# Fitting a minibinder to the strands of cobalt-precorrin 5A hydrolase

The binder covers a stretch of beta strands on bacterial cobalt-precorrin 5A hydrolase, along with neighbouring loops and helices. This surface mixes hydrophobic side chains with charged ones and exposed backbone. A 69-residue minibinder lies against it, using its second and third helices and adjoining loops. Every structure and effect here is a computed prediction, and no binding was measured.

Target sequence: MPMRRMVLEIGMGTDIRGTDYTKAAVRALRDALWHNSLTITHALGLHVDSMEVEVRIGVPKPEEVDQAAVLAVLPHGTGTVTVVEGGLEIPNEAGTGSTVMAHAAAIVRLDLPEQPA

Starting binder: DEIEELLKRIEDLIKKEEEDNEKKFGGIYKELLQNIKESFVRFKKQIPYTTEKFAIEILKLFIEILKNF

Predicted starting complex, target first:
Amino acid sequence: MPMRRMVLEIGMGTDIRGTDYTKAAVRALRDALWHNSLTITHALGLHVDSMEVEVRIGVPKPEEVDQAAVLAVLPHGTGTVTVVEGGLEIPNEAGTGSTVMAHAAAIVRLDLPEQPA
Amino acid sequence: DEIEELLKRIEDLIKKEEEDNEKKFGGIYKELLQNIKESFVRFKKQIPYTTEKFAIEILKLFIEILKNF
Repeated sequence: MPMRRMVLEIGMGTDIRGTDYTKAAVRALRDALWHNSLTITHALGLHVDSMEVEVRIGVPKPEEVDQAAVLAVLPHGTGTVTVVEGGLEIPNEAGTGSTVMAHAAAIVRLDLPEQPA
Repeated sequence: DEIEELLKRIEDLIKKEEEDNEKKFGGIYKELLQNIKESFVRFKKQIPYTTEKFAIEILKLFIEILKNF
């Protein structure tokens, strides 16, 4: 039985010109995936298609996120997305808009050979 | 508080897994461990900019991953 290893990637995304919570969430996930690009798979000799990805997104208004848009960011089109309350919304001083921050945690599961005894 | 406790547990677990990787496995999992450490550092910087509930949820994920490492 192969040993399943998990890594966790953290990203942050913003929308500085409006309250587009979907855009902030998509940017957070892309940021997370950028930090753990192909280095892990190359170093371990793994195929990129062997990765399973579970995503948790924290955003101020999770009900306004288009989850299909977030899921489409994943490199091989498989995985799960859970959007919950988190992040930060900071109104500008003029009252004409907000800056929205979202955070993504991407749990990447890798099938590794069993460790020697 | 709970966040401080979780942060300390994560730091202790990372040190333990780094030692075990070097002593028992010749460092074969070094890049996986480095990835987890870097993600932890990045998330610590984000804790002031998210809700306490989300922060605790993510810190518990770090612990789960490290305990099953």

Mutations are always in the binder. Each variant is built on and compared with the incumbent, the best design so far.

## Along the second and third helices

What happens with R42K in helix 2 and L61T in helix 3? The pair is predicted to be tolerated, and the start remains the incumbent. The binder's R42 forms a salt bridge with target E9, whereas lysine pairs with target D31 and hydrogen-bonds to the backbone of I10. Threonine keeps the leucine's contact with target I107 and adds L8. One set of contacts seems to stand in for another.

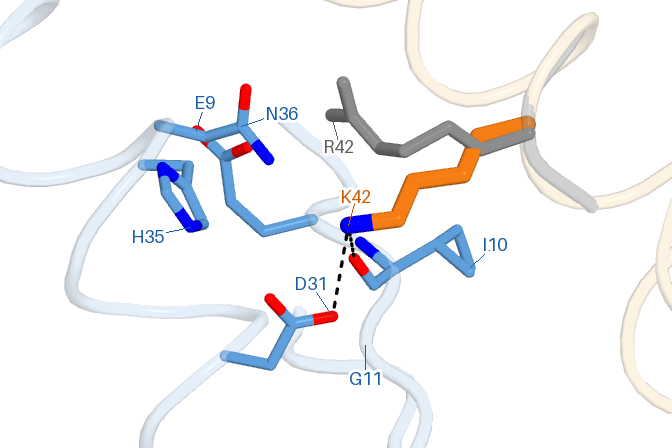
R42K near target E9, I10 and D31, with the old side chain gray, the new one orange and target residues blue. Each close-up shows one of several predicted models, with close polar atoms joined by dashes; the description keeps to bonds found in a majority of the models.

How about F25Y, in the loop before helix 2? The modelled interaction hardly changes. Phenylalanine rests against target Q115, while tyrosine finds no steady partner, which suggests that this peripheral contact contributes little.

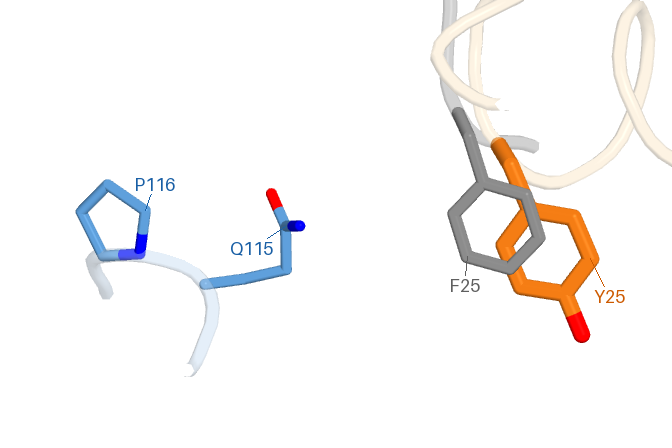
F25Y near target Q115 and P116.

What do N35I and F54N do together, one on each helix? The modelled interaction gets much weaker. Isoleucine gives up the asparagine's hydrogen bond to target E9 but gains contact with N36 and I40. The binder's F54 lies against target I57, G58, V84, G86 and H103, whereas asparagine only grazes that area, and the nearby binder loop loses its hold on target G86 and G87. Losing the ring is a plausible cause, though this pair cannot prove it.

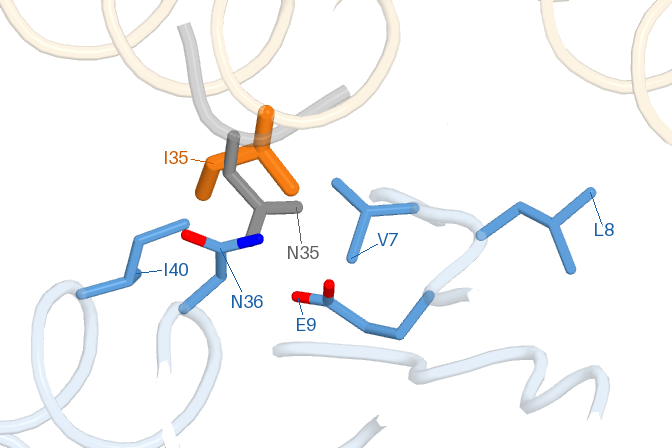
N35I among target V7, E9, N36 and I40.

And F54I with I58T, both in helix 3? These are predicted to be severely damaging. The variant has no reliable placement on the target, so its contacts cannot be read. It replaces the broad ring with a branched side chain and makes the binder's I58, which touches target A105, smaller and more polar. Either could matter.

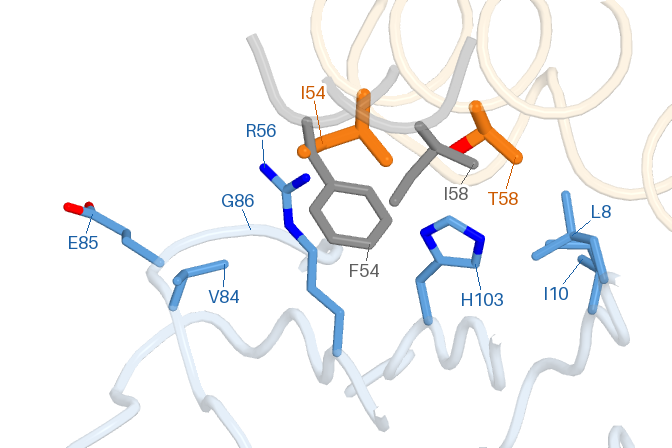
F54I and I58T with target L8, I10, V84, G86 and H103.

What does L32Y do in helix 2? It is predicted to be tolerated, without displacing the incumbent. Leucine touches target R5, V7, I40 and L44. Tyrosine keeps V7, lies against M6 and hydrogen-bonds to its backbone, apparently an even trade.

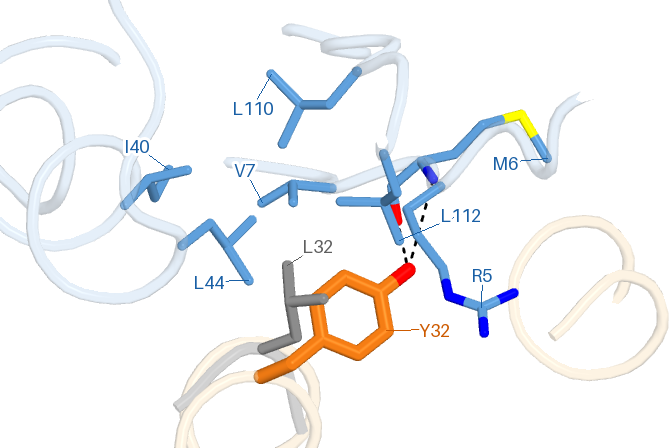
L32Y among target R5, M6, V7, I40 and L44.

Does Q46T, near the end of helix 2, make a difference? The modelled interaction stays about level. Glutamine touches target M12 and hydrogen-bonds to H103, while the shorter threonine merely rests against H103. That hydrogen bond therefore looks dispensable.

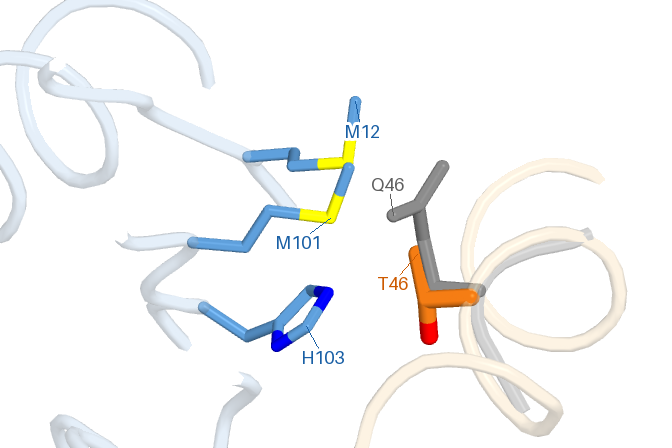
Q46T near target M12 and H103.

What follows from I58A and F62L in helix 3? The modelled interaction weakens sharply, and no dependable bound arrangement emerges. In the incumbent, these residues cover target A105, L8 and I10. Both replacements are smaller, so the hydrophobic face probably fills its space less well, but their separate shares are unknown.

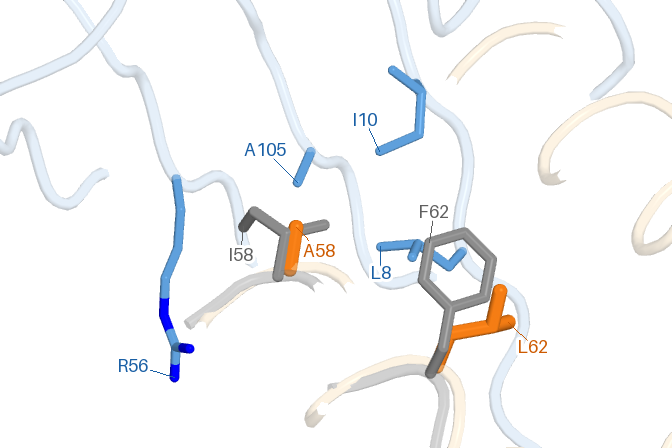
F62L and I58A with target L8, I10 and A105.

## The loops and nearby helix positions

What about T51Q, between helices 2 and 3, with F69W at the binder's C terminus? The predicted effect is neutral. Glutamine keeps the threonine's contact with target G86, adds a hydrogen bond to its backbone and reaches E85. Position 69 bonds to target R5 through its own backbone, which either residue can do. Extra contacts need not bring a predicted gain.

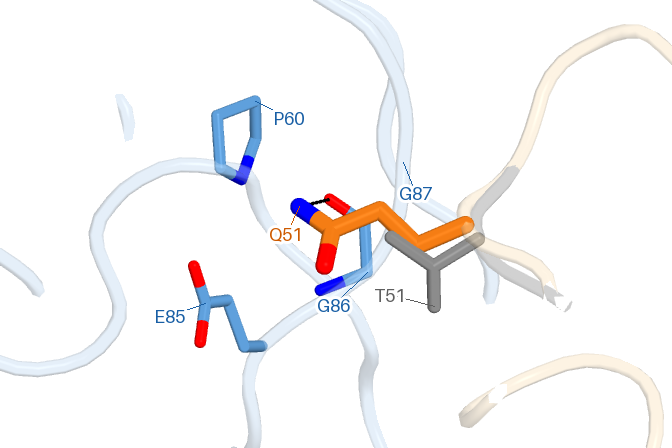
T51Q beside target E85, G86 and G87.

How do Y29W and R42Q fare in helix 2? They are predicted to be tolerated. Tryptophan loses the tyrosine's contacts with target L112 and Q115. Glutamine, being uncharged, cannot keep the salt bridge to target E9 and only brushes I10. Neither set of lost contacts appears essential.

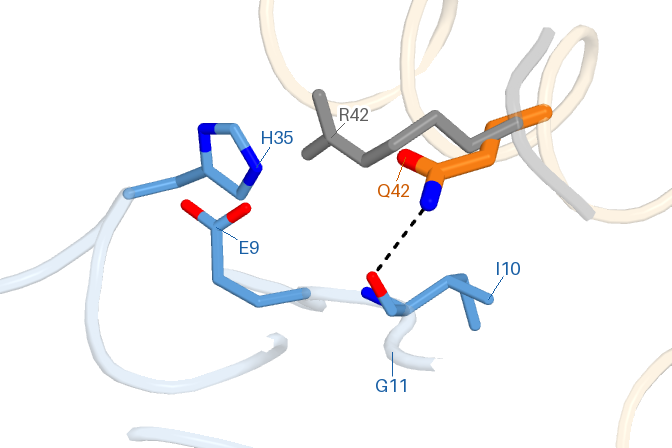
R42Q near target E9, I10 and H35.

What if Y49E puts a charge in the loop between helices 2 and 3? The modelled interaction is essentially unchanged. Tyrosine lies against target L88 and M101, and glutamate keeps only M101. The position may be exposed enough for the charge to stay in water.

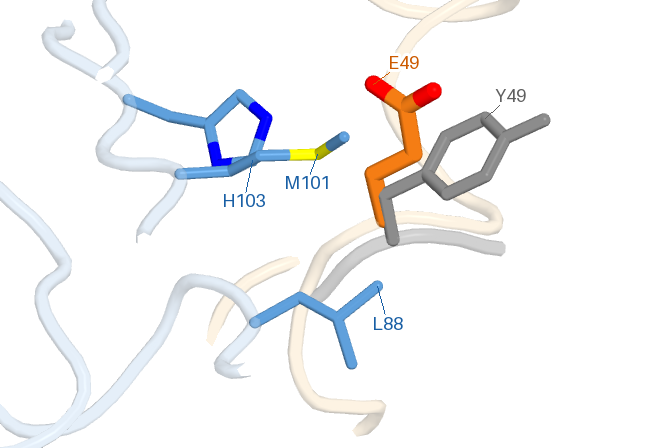
Y49E near target L88 and M101.

## The third helix and its neighbour

What does F54K do alone? It is predicted to be highly damaging, leaving no trustworthy docked position. This time the effect belongs to position 54. Glycines such as target G58 and G86 have no side chains, and probably leave a shallow surface that a flat ring covers better than a flexible, charged lysine.

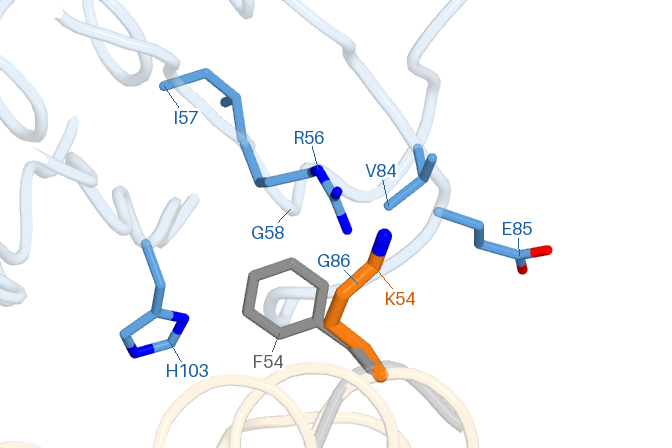
F54K laid onto the earlier design's pose, near target I57, G58, V84, G86 and H103.

How does helix 2 take R42I with F43Y? The prediction shows little change. Isoleucine loses the salt bridge to target E9 but still touches I10 and H35, and tyrosine covers I10 as phenylalanine does. Again, position 42 seems able to do without a positive charge.

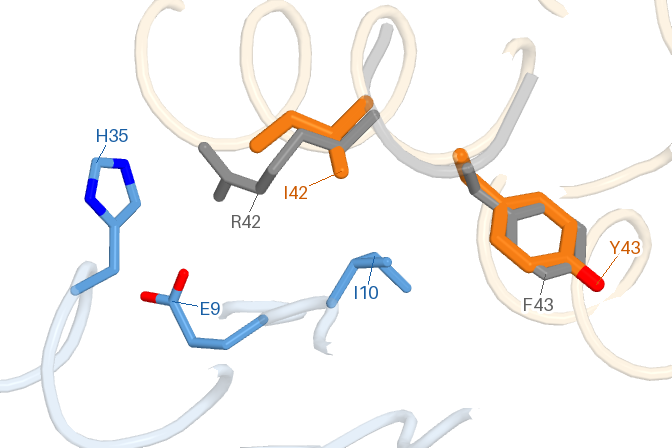
R42I and F43Y near target E9, I10 and H35.

What comes of K60E, a charge reversal in helix 3? The modelled interaction gets stronger, and this variant becomes the incumbent. Neither lysine nor glutamate has a steady target partner. Elsewhere, binder I28 and I36 pick up target L44 and L8 while other contacts lapse, but similar shifts occur in neutral variants. The contacts do not explain the gain, which could reflect overall charge or an effect within the binder.

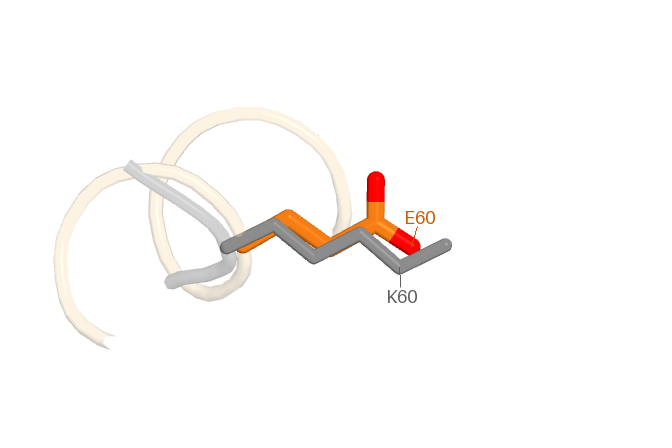
K60E, with no target residue close enough to be drawn.

With E60 in place, what does F54D do? The modelled interaction becomes far weaker. Aspartate touches target G86 and hydrogen-bonds to the backbone of G87, but abandons I57, G58, V84 and H103. The binder's Q46 also loses target H103, and its T50 shifts there from G87. A new polar bond apparently cannot replace the ring's coverage.

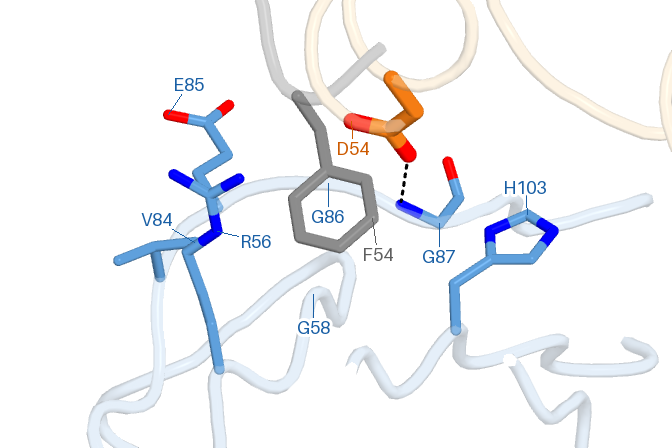
F54D near target G58, V84, G86, G87 and H103.

## The second helix and the connecting loop

What is the result of R42K with the loop mutation T50N? The combination is predicted to be damaging. Lysine again swaps target E9 for D31. Asparagine keeps the threonine's bond to the backbone of target G87 and adds one to H103, while the binder's Q46 loses its H103 bond and its contact with M12. The two amides may compete for the histidine, though neither mutation is isolated.

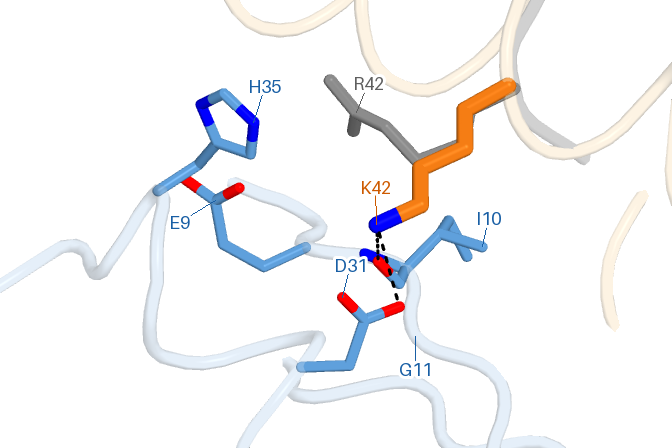
R42K near target E9, I10 and D31.

And if T50N comes with I36M in helix 2? This pair is predicted to be tolerated, and the incumbent stays. Methionine extends the isoleucine's contact from target L8 to V7. Asparagine holds G87 and leans on H103 without hydrogen-bonding to it, while the binder's F54 loses touch with that histidine. The gains and losses may cancel.

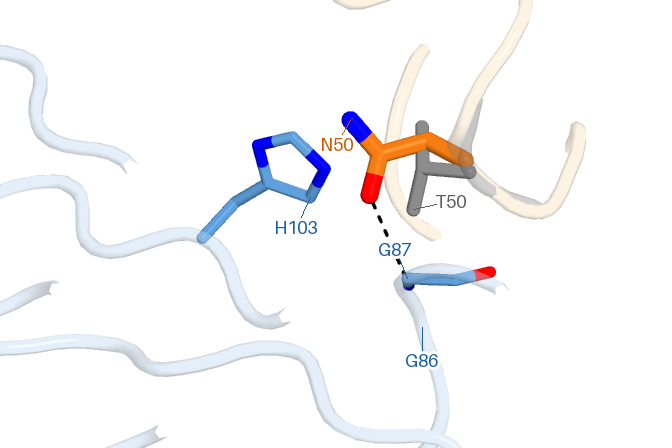
T50N beside target G86, G87 and H103.

What about L32R and Q46A, toward opposite ends of helix 2? Together they weaken the modelled interaction. Arginine, like the incumbent's leucine, touches target R5, now placing like charges close together. Alanine retains contact with H103 but loses the hydrogen bond and M12. Since threonine sheds those same contacts without a predicted cost, repulsion at position 32 is a reasonable but unproven suspect.

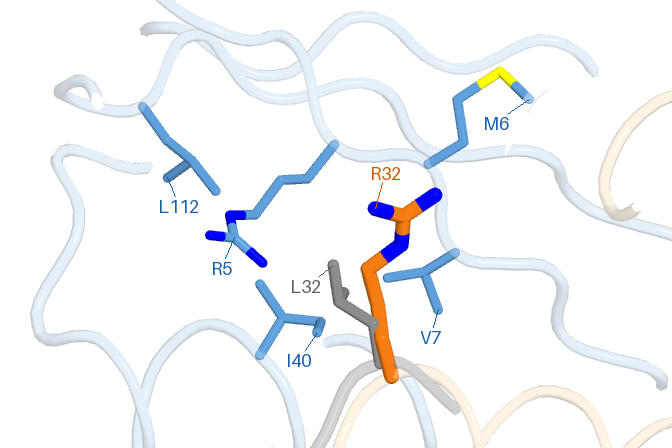
L32R near target R5, M6 and V7.

How does Q46L combine with T50N? The pair is predicted to be advantageous and becomes the new incumbent. Leucine keeps the glutamine's packing against target M12 and H103 but has no side-chain hydrogen bond to offer. Asparagine bonds to both H103 and the backbone of G87. Farther away, the binder's Y29 gains hydrogen bonds to target R4 and the backbone of P113. Leucine may supply the packing while leaving the histidine free for asparagine, although Q46L is never tested alone.

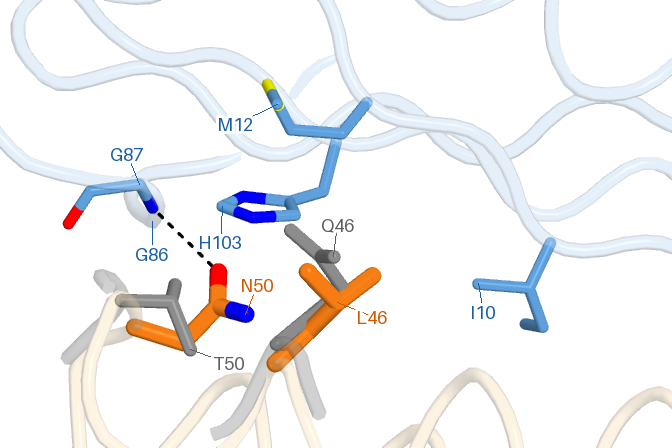
Q46L and T50N near target M12, G87 and H103.

What do E31I in helix 2 and Y49F in the loop bring? The modelled interaction holds steady, so neither is kept. Isoleucine touches target A43 in place of the glutamate's I40, and phenylalanine adds L88 to the tyrosine's M101. More hydrophobic character at these edges seems to offer little.

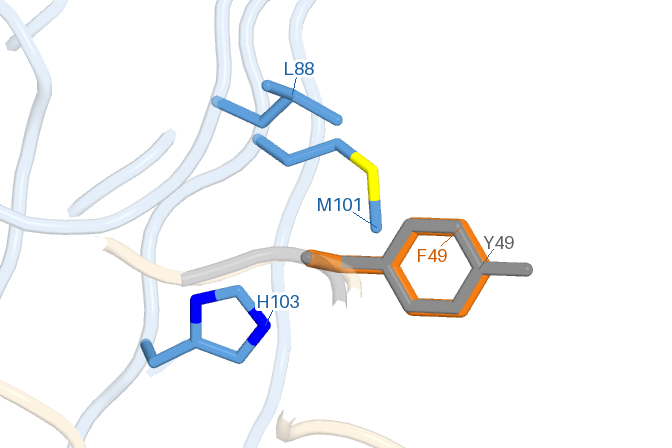
Y49F near target L88 and M101.

## What this target wants

The best design overall carries K60E, Q46L and T50N. Its modelled interaction is much stronger than that of the start, and its interface is predicted with confidence.

Final binder: DEIEELLKRIEDLIKKEEEDNEKKFGGIYKELLQNIKESFVRFKKLIPYNTEKFAIEILELFIEILKNF

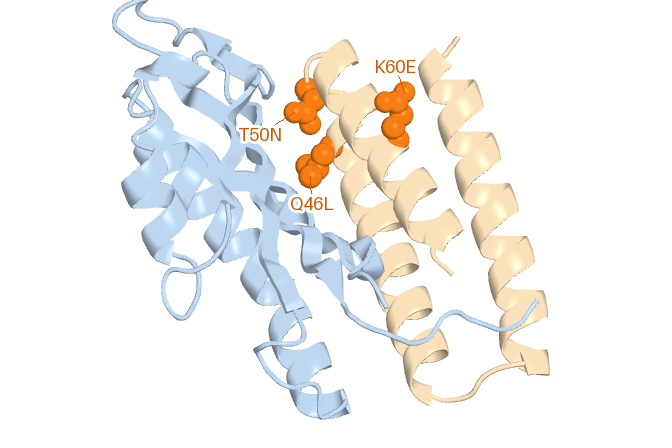
The whole final complex, with the target pale blue, the binder pale orange and side chains that differ from the start as orange spheres.

Above all, the predictions favor a broad aromatic side chain at binder position 54, with phenylalanine covering target G58, V84, G86 and H103. Lysine and aspartate are each very damaging there in the models, as are pairs containing asparagine or isoleucine. The predictions also favor keeping binder I58 and F62 bulky and hydrophobic, though that evidence comes only from paired mutations. Binder F62, F43 and I65 together cover the target strand bearing L8 and I10.

Around target H103, the favored arrangement is hydrophobic leucine at binder position 46 with hydrogen-bonding asparagine at 50. Asparagine brings no predicted gain in the variants that retain Q46. Glutamate is preferred to lysine at binder position 60, for reasons the contacts leave open.

Binder positions 25, 29, 31, 42, 49 and 51 look more permissive, and the salt bridge to target E9 appears optional. What the predictions argue against is shrinking the hydrophobic face of helix 3, putting a charge at position 54 and, more tentatively, placing arginine beside target R5.